# Reading a nanobody interface on the BRCT domain of human DNA ligase 4

Target BRCT domain: SPLSMFRRHTVYLDSYAVINDLSTKNEGTRLAIKALELRFHGAKVVSCLAEGVSHVIIGEDHSRVADFKAFRRTFKRKFKILKESWVTDSIDKCELQEENQYLI

Starting nanobody: QVQLQESGGGLVQAGGSLRLSCAASGFIFSSSEMGWYRQAPGKEREFVAWIDSGGDTKYADSVKGRFTISRDNAKNTVYLQMNSLKPEDTAVYYCARLEQSRYGLRFYWGQGTQVTVSS

Structure prediction before any mutation:
């Protein structure tokens, strides 16, 4: 069901602020909207990278993937690291998209 | 500003030992989580060892039993004792600090120190 397409996903949205306050403010708003969209479609969206997280979502700065790969290897986690467009495209098409083309 | 400076690398024969040090500054060391990673030419940087603020440790399977991570909070220093070294341990070794804040998480990396193990 489209209402629950993410019902089995526990999602962590990368929220790391990097540069100026204006850039940070825009990123925060976009992430808040994305979190609401995910929850509306059944996802559990968490603020802590806990053991139960299944997916980490990276915004436009894909270099951030290195930190999550280091974390995943260190703490033996199994979460997938995907581009934000996986969420956007899945919602736009009303169908959960295959993850492979969104892997970073 | 966070600064991590590794030392203690060098050339050693297989079966030998080395002790790496990482001097840290610019953050509250005693509450930090830190580790060691390594990168051989043409390979991805890989996890070696980790120590949390309480002293609990984790190790990559390839180094368990041979390497020991430790910390000295009085000296703001993390150590990696490497015993029974093998040629496949040859790599640049990096000290790392994990920062977690209300903005998420980020790793900080040192400059690296070369370890070369000859047969």
């Amino acid at each position: 069901s489209p209402l629950s397409m993410f019902r089995r996903h526990t999602v962590y949205l990368d929220s790391y602020a990097v540069i100026n306050d204006l850039s940070t403010k825009n990123e925060g708003t976009r992430l808040a909207i994305k979190a609401l969209e995910l929850r509306f479609h059944g996802a559990k969206v968490v603020s802590c990278l806990a053991e139960g997280v299944s997916h980490v979502i990276i915004g436009e700065d894909h270099s951030r993937v290195a930190d999550f790969k280091a974390f995943r290897r260190t703490f033996k986690r199994k979460f997938k690291i995907l581009k934000e467009s996986w969420v956007t495209d899945s919602i736009d098409k009303c169908e959960l998209q295959e993850e492979n083309q969104y892997l970073i | 500003q966070v600064q991590l400076q590794e030392s203690g690398g060098g050339l050693v024969q297989a079966g030998g030992s080395l002790r790496l040090s990482c001097a840290a500054s610019g953050f509250i060391f005693s509450s930090s989580e830190m580790g060691w990673y390594r990168q051989a030419p043409g390979k991805e940087r890989e996890f070696v060892a980790w120590i949390d603020s309480g002293g609990d440790t984790k190790y990559a399977d390839s180094v368990k039993g041979r390497f020991t991570i430790s910390r000295d909070n009085a000296k703001n220093t993390v150590y990696l004792q490497m015993n029974s070294l093998k040629p496949e341990d040859t790599a640049v070794y990096y000290c790392a600090r994990l920062e977690q804040s209300r903005y998420g998480l980020r790793f900080y990396w040192g400059q690296g120190t070369q370890v070369t193990v000859s047969s």

The site had two parts: a target helix carrying D67, F68, A70, F71, T74 and F75, and a neighbouring patch around target S15, Y16, V18 and I19. The binder's framework and CDR2 met the helix toward T74 and F75, while CDR3 spanned both parts. Numbering is sequential along each chain and follows no antibody scheme.

All structures and binding outcomes here were computed, with no affinity measurements behind them. Each trial mutated the best design so far, called the reference, and was compared with it.

## Along the target helix

Trial 1 combined E33W and F107Y. Binder E33 had only grazed target F75, whereas F107 lay against target D67, A70 and F71, with a backbone hydrogen bond to D67. Following these mutations, the nanobody was predicted to bind far more weakly, and both were dropped. No reliable pose emerged. A buried hydroxyl or a bulky indole may have fitted badly, but neither was tested alone.

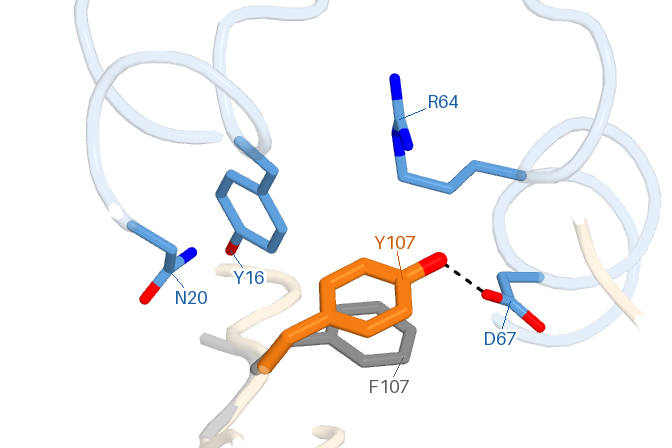
F107Y near target Y16, N20, R64 and D67, with the old binder overlaid on the new pose (old side chain gray, new orange, target blue). Throughout, dashed lines are the polar contacts of just the one model drawn; some don't hold up in repeat predictions, and the text doesn't count them.

Trial 2 paired W50S with R106W. Binder W50 had covered target T74 and F75, and R106 had leaned on and hydrogen-bonded to target Y16. Relative to the reference, the pair greatly weakened the predicted association and was discarded. The complex could not be modelled with confidence. Serine offers little of tryptophan's surface, and tryptophan lacks arginine's flexible polar reach, so either change could have been responsible.

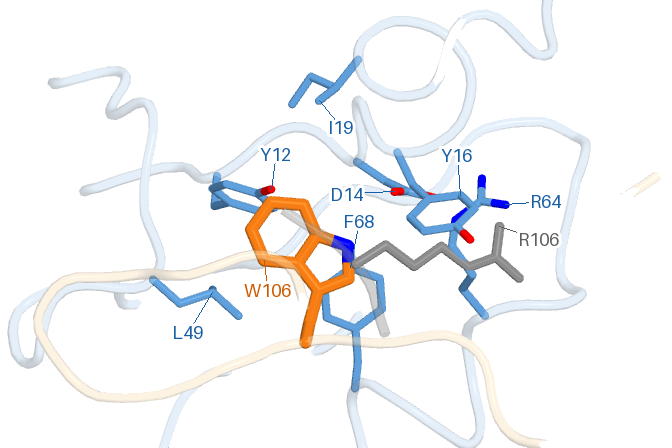
R106W near target Y16, I19, R64 and F68, with the old binder overlaid on the new pose.

Trial 3 made K58L in CDR2, where the lysine had rested on target F75. By prediction, the mutation probably impaired binding, so lysine stayed. Leucine still touched F75, and binder Y103 picked up target I19, so the contacts did not explain the decline.

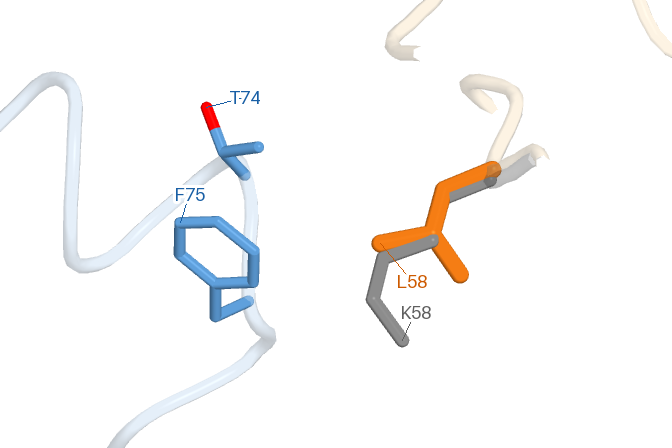
K58L beside target T74 and F75.

Trial 4 introduced S31R in CDR1 and Q100R in CDR3, replacing residues with no lasting target contact. With these in place, predicted binding rose, and this became the reference. Binder R31 stayed off the target, but R100 reached target F71 and F75, despite approaching the like charge of target R77. Binder Y103 also gained target I19. Arginine's long chain and flat guanidinium suit aromatic rings, a plausible reason for the gain, although this trial did not separate the mutations.

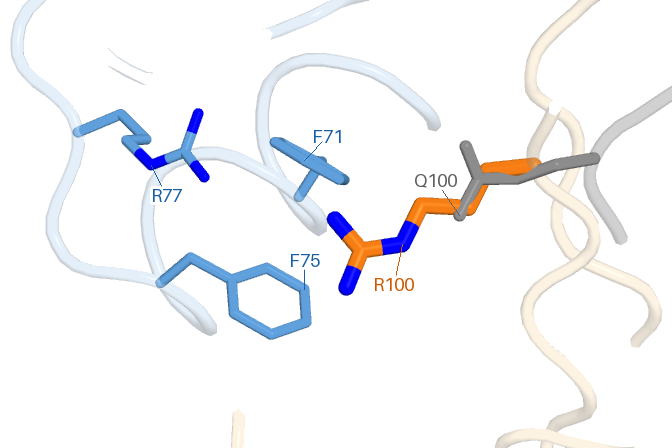
Q100R with target F71, F75 and R77.

Trial 5 combined I28T and L105P. Binder I28 had made no steady contact, while L105 sat against target D67, F68 and F71 and hydrogen-bonded through its backbone to target R64. Following the change, the nanobody was predicted to bind more strongly, and both mutations were carried forward.

P105 kept the R64 bond and nestled against target L49, F68 and F71. Binder Y103 added packing against target S15, Y16 and V18, and binder R100 no longer sat near target R77. Proline restricts the backbone while remaining nonpolar, so it may have held CDR3 in a shape that fitted both parts of the site. A contribution from I28T remained possible.

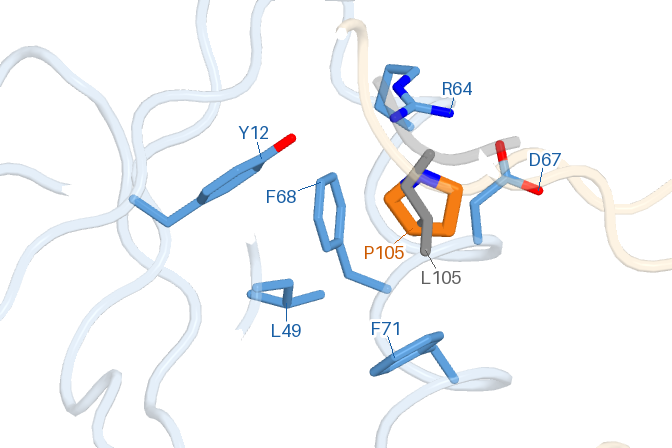
L105P among target Y12, L49, R64, D67, F68 and F71.

Trial 6 made R100W and Y103F. Binder R100 had lain on target F71 and F75. Y103 had contacted target S15, Y16, V18 and I19, pairing its backbone with that of Y16. Relative to the reference, the modelled association was much weaker, and neither mutation was kept.

W100 retained both phenylalanine contacts. F103, however, kept only I19, and its backbone bonded to target R64 instead. New links from binder E44 and R45 to target K69 and R73 did not compensate. This suggested that CDR3 had shifted, whether from the missing hydroxyl or the added bulk at position 100.

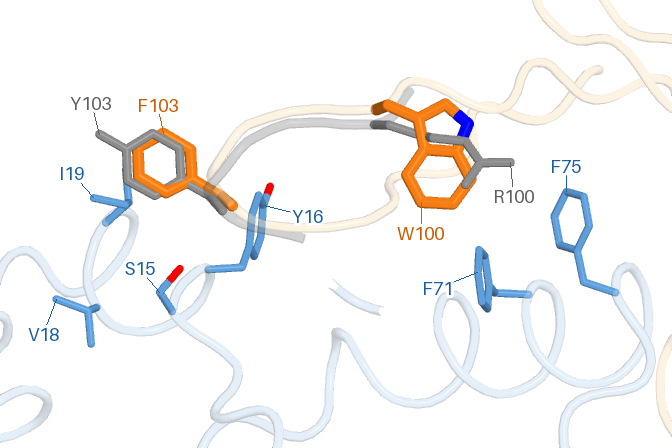
Y103F and R100W with target S15, Y16, V18, I19, F71 and F75.

Trial 7 paired W50L with P105D. Binder W50 had covered target T74 and F75, and P105 had occupied the patch formed by target L49, F68 and F71. The prediction was that these probably impaired binding severely, and the reference stood. There was no trustworthy pose to inspect. Burying a carboxylate among nonpolar residues near target D67 would likely be costly, and leucine may also have covered less than tryptophan.

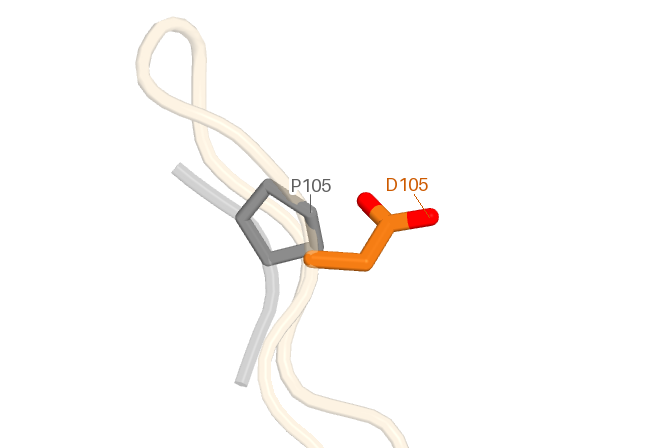
P105D with the old binder overlaid on the new pose and no target residue close enough to draw.

## The CDR1 and CDR2 periphery

Trial 8 tested D56S at a CDR2 position with no persistent target contact. With serine in place, predicted binding stayed about level, and the mutation was not adopted. S56 made no steady contact either. The salt bridge from binder E44 to target R73 disappeared, suggesting that it contributed little.

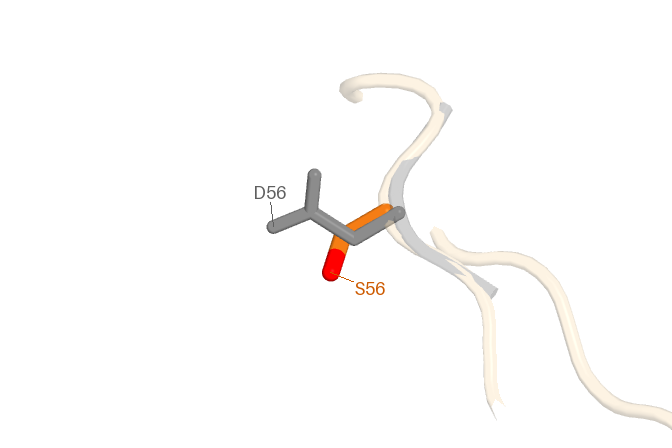
D56S, with no target residue near enough to show.

Trial 9 made M34L in CDR1, where the methionine had no regular contact with the target. Following M34L, the nanobody was predicted to bind slightly more strongly, and it became the reference. L34 also stayed out of the interface. Elsewhere, hydrogen bonds formed from binder Y37 to the backbone of target A70 and from the backbone of binder Y103 to target S15. Binder D61 lost a salt bridge to target K76, and R100 left target F75. Position 34 usually points into a nanobody's core, so subtle repacking may have adjusted the binding face.

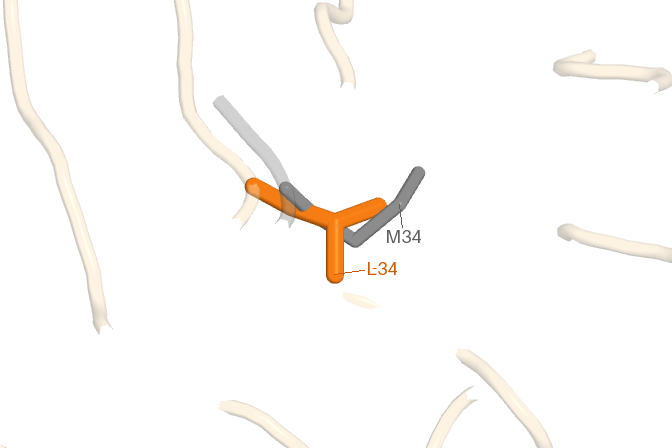
M34L, with no target residue in drawing range.

Trial 10 combined the reversion R31S with K58L. Binder R31 had no stable contact, and K58 had touched target F75. Relative to the reference, the pair did not appreciably alter the predicted association and was left out. L58 kept F75, while the contact changes seen with M34L were reversed. Since K58L alone had hurt earlier, its effect may have depended on the surrounding sequence.

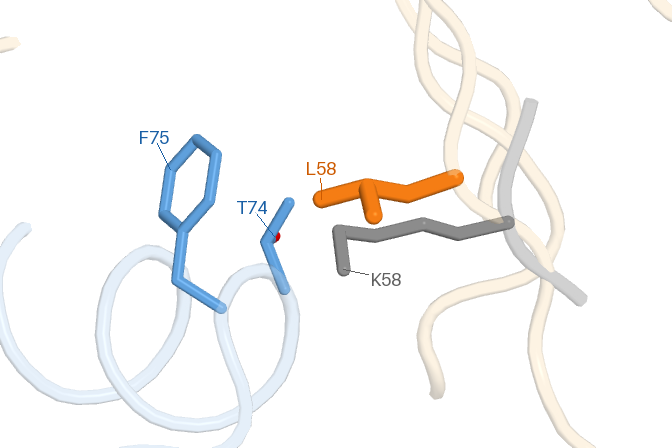
K58L next to target T74 and F75.

## CDR3 across the Y16 patch and the helix

Trial 11 made L98H and Y103W. Binder L98 had pressed against target F71 and F75, and Y103 had fitted against target S15, Y16, V18 and I19, with backbone bonds to the first two. These mutations probably impaired binding greatly, according to the prediction, and were dropped. No dependable pose was found. Histidine may have been too polar for the phenylalanines, or tryptophan too large for the tyrosine's place.

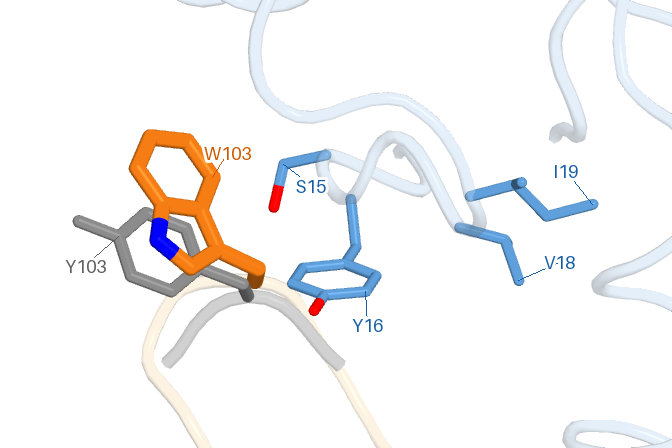
Y103W with target S15, Y16, V18 and I19.

Trial 12 combined R100S and Y103L. Binder R100 had touched target F71, and Y103 had held the same patch around target Y16. With both in place, computed binding fell sharply, leaving the reference unchanged. S100 lost steady contact. L103 still met target Y16 and I19, but traded its backbone bonds to S15 and Y16 for one to target R64. Binder R102 gained a backbone bond to target Y12, yet the smaller side chains apparently gave up too much on both parts of the site.

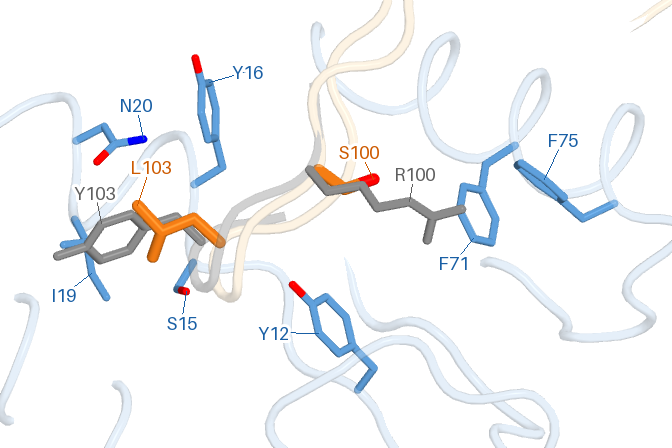
Y103L and R100S with target S15, Y16, I19, F71 and F75.

Trial 13 paired L98F with Y103H, again changing the binder's contacts with target F71 and F75 and with the Y16 patch. Following these mutations, the nanobody was expected to bind far more weakly, and they were rejected. F98 retained both phenylalanines, but binder R100 lost F71. H103 touched target Y16 and I19 and hydrogen-bonded to S15, while its backbone switched to target R64. Designs with phenylalanine, leucine or histidine at 103 had all lost the backbone pairing with Y16. Tyrosine's particular shape and hydroxyl may have supported that pairing, although every replacement came with a second mutation.

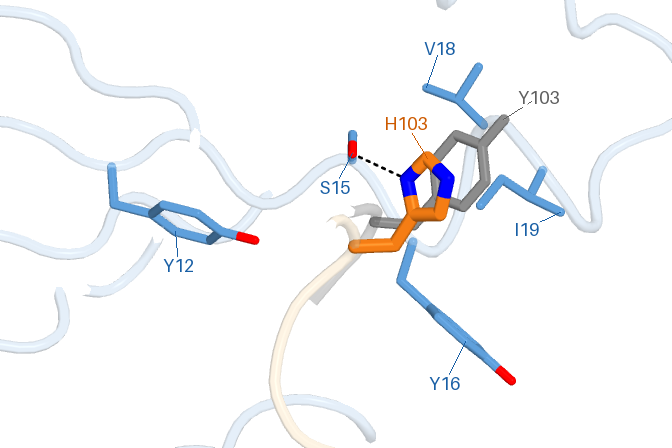
Y103H with target Y12, S15, Y16, V18 and I19.

Trial 14 introduced R106F and F107V. Binder R106 had leaned on target Y16, and F107 on target D67, A70 and F71. Relative to the reference, the predicted association weakened greatly, and the pair was set aside. F106 reached target Y16, I19 and R64, but V107 touched only D67 and lost its backbone bond there. Binder Y103 also lost some of its hold on target S15. A short, branched valine probably could not cover the helix as the ring had, and broader contact at 106 did not rescue the design.

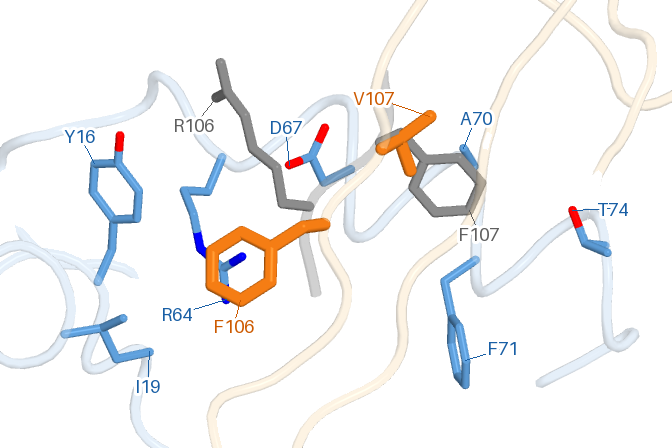
R106F and F107V with target Y16, I19, R64, D67, A70 and F71.

## Around target F75

Trial 15 made K58S and L98I. Both original binder residues had contacted target F75, with L98 also on target F71. The pair probably impaired binding, as modelled, and was not kept. S58 made no lasting contact, I98 merely brushed target T74 and F75, and binder F107 stopped packing against target D67. Binder R100 regained F75, and E46 and D61 formed salt bridges with target R73 and K76. Those gains seemingly could not offset poorer nonpolar coverage of the helix.

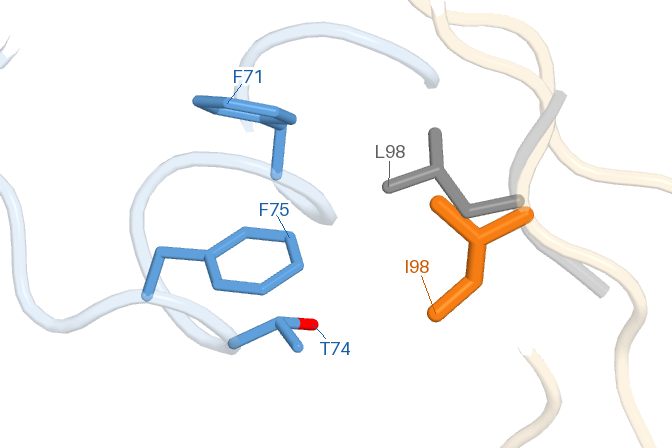
L98I beside target F71, T74 and F75.

Trial 16 combined the reversion T28I with K58L. Binder T28 had no consistent contact, and K58 had rested on target F75. With these in place, predicted binding stayed roughly level, and the reference was retained. L58 still met F75, the contacts elsewhere shifted as in trial 10, and binder E44 also lay against target R73. The result hinted that position 28 mattered little, though K58L could have masked an effect.

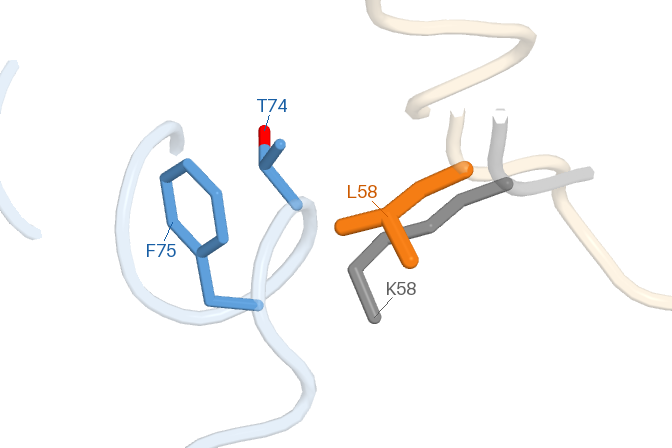
K58L alongside target T74 and F75.

## What this surface wants from a binder

The best design came from trial 9. It carried I28T, S31R, M34L, Q100R and L105P, had a confidently modelled interface, and was predicted to bind far better than the starting nanobody.

Final sequence: QVQLQESGGGLVQAGGSLRLSCAASGFTFSRSELGWYRQAPGKEREFVAWIDSGGDTKYADSVKGRFTISRDNAKNTVYLQMNSLKPEDTAVYYCARLERSRYGPRFYWGQGTQVTVSS

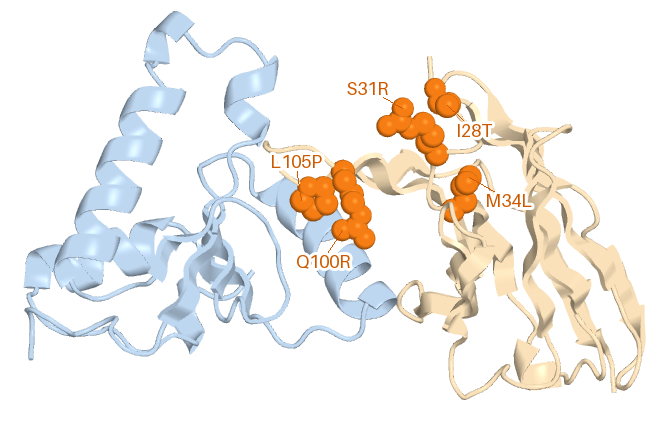
The final complex, with the target pale blue, the binder pale orange and the side chains that differ from the start as orange spheres.

The predictions favored a CDR3 that covered the helix's aromatic face while pairing its backbone with target S15 and Y16. On the helix side, that meant binder leucine 98 against target F71 and F75, a long arginine at 100 reaching F71, proline at 105 against target L49, F68 and F71, and phenylalanine at 107 over target D67, A70 and F71. On the Y16 patch, they favored tyrosine at binder position 103, with R106 alongside. Binder Y37, F47, W50 and K58 completed the contact around target T74 and F75, and leucine at 34 helped slightly without touching the target.

The predictions disfavored every design that replaced binder Y103, L98, R106 or F107, shrank W50, exchanged R100 for tryptophan or serine, or put a negative charge at 105. These warnings came from paired mutations, so each position's share remained uncertain. Extra peripheral salt bridges never made up for disturbed central contacts, so the predictions favored preserving the packing on the helix and the backbone pairing with target Y16 first.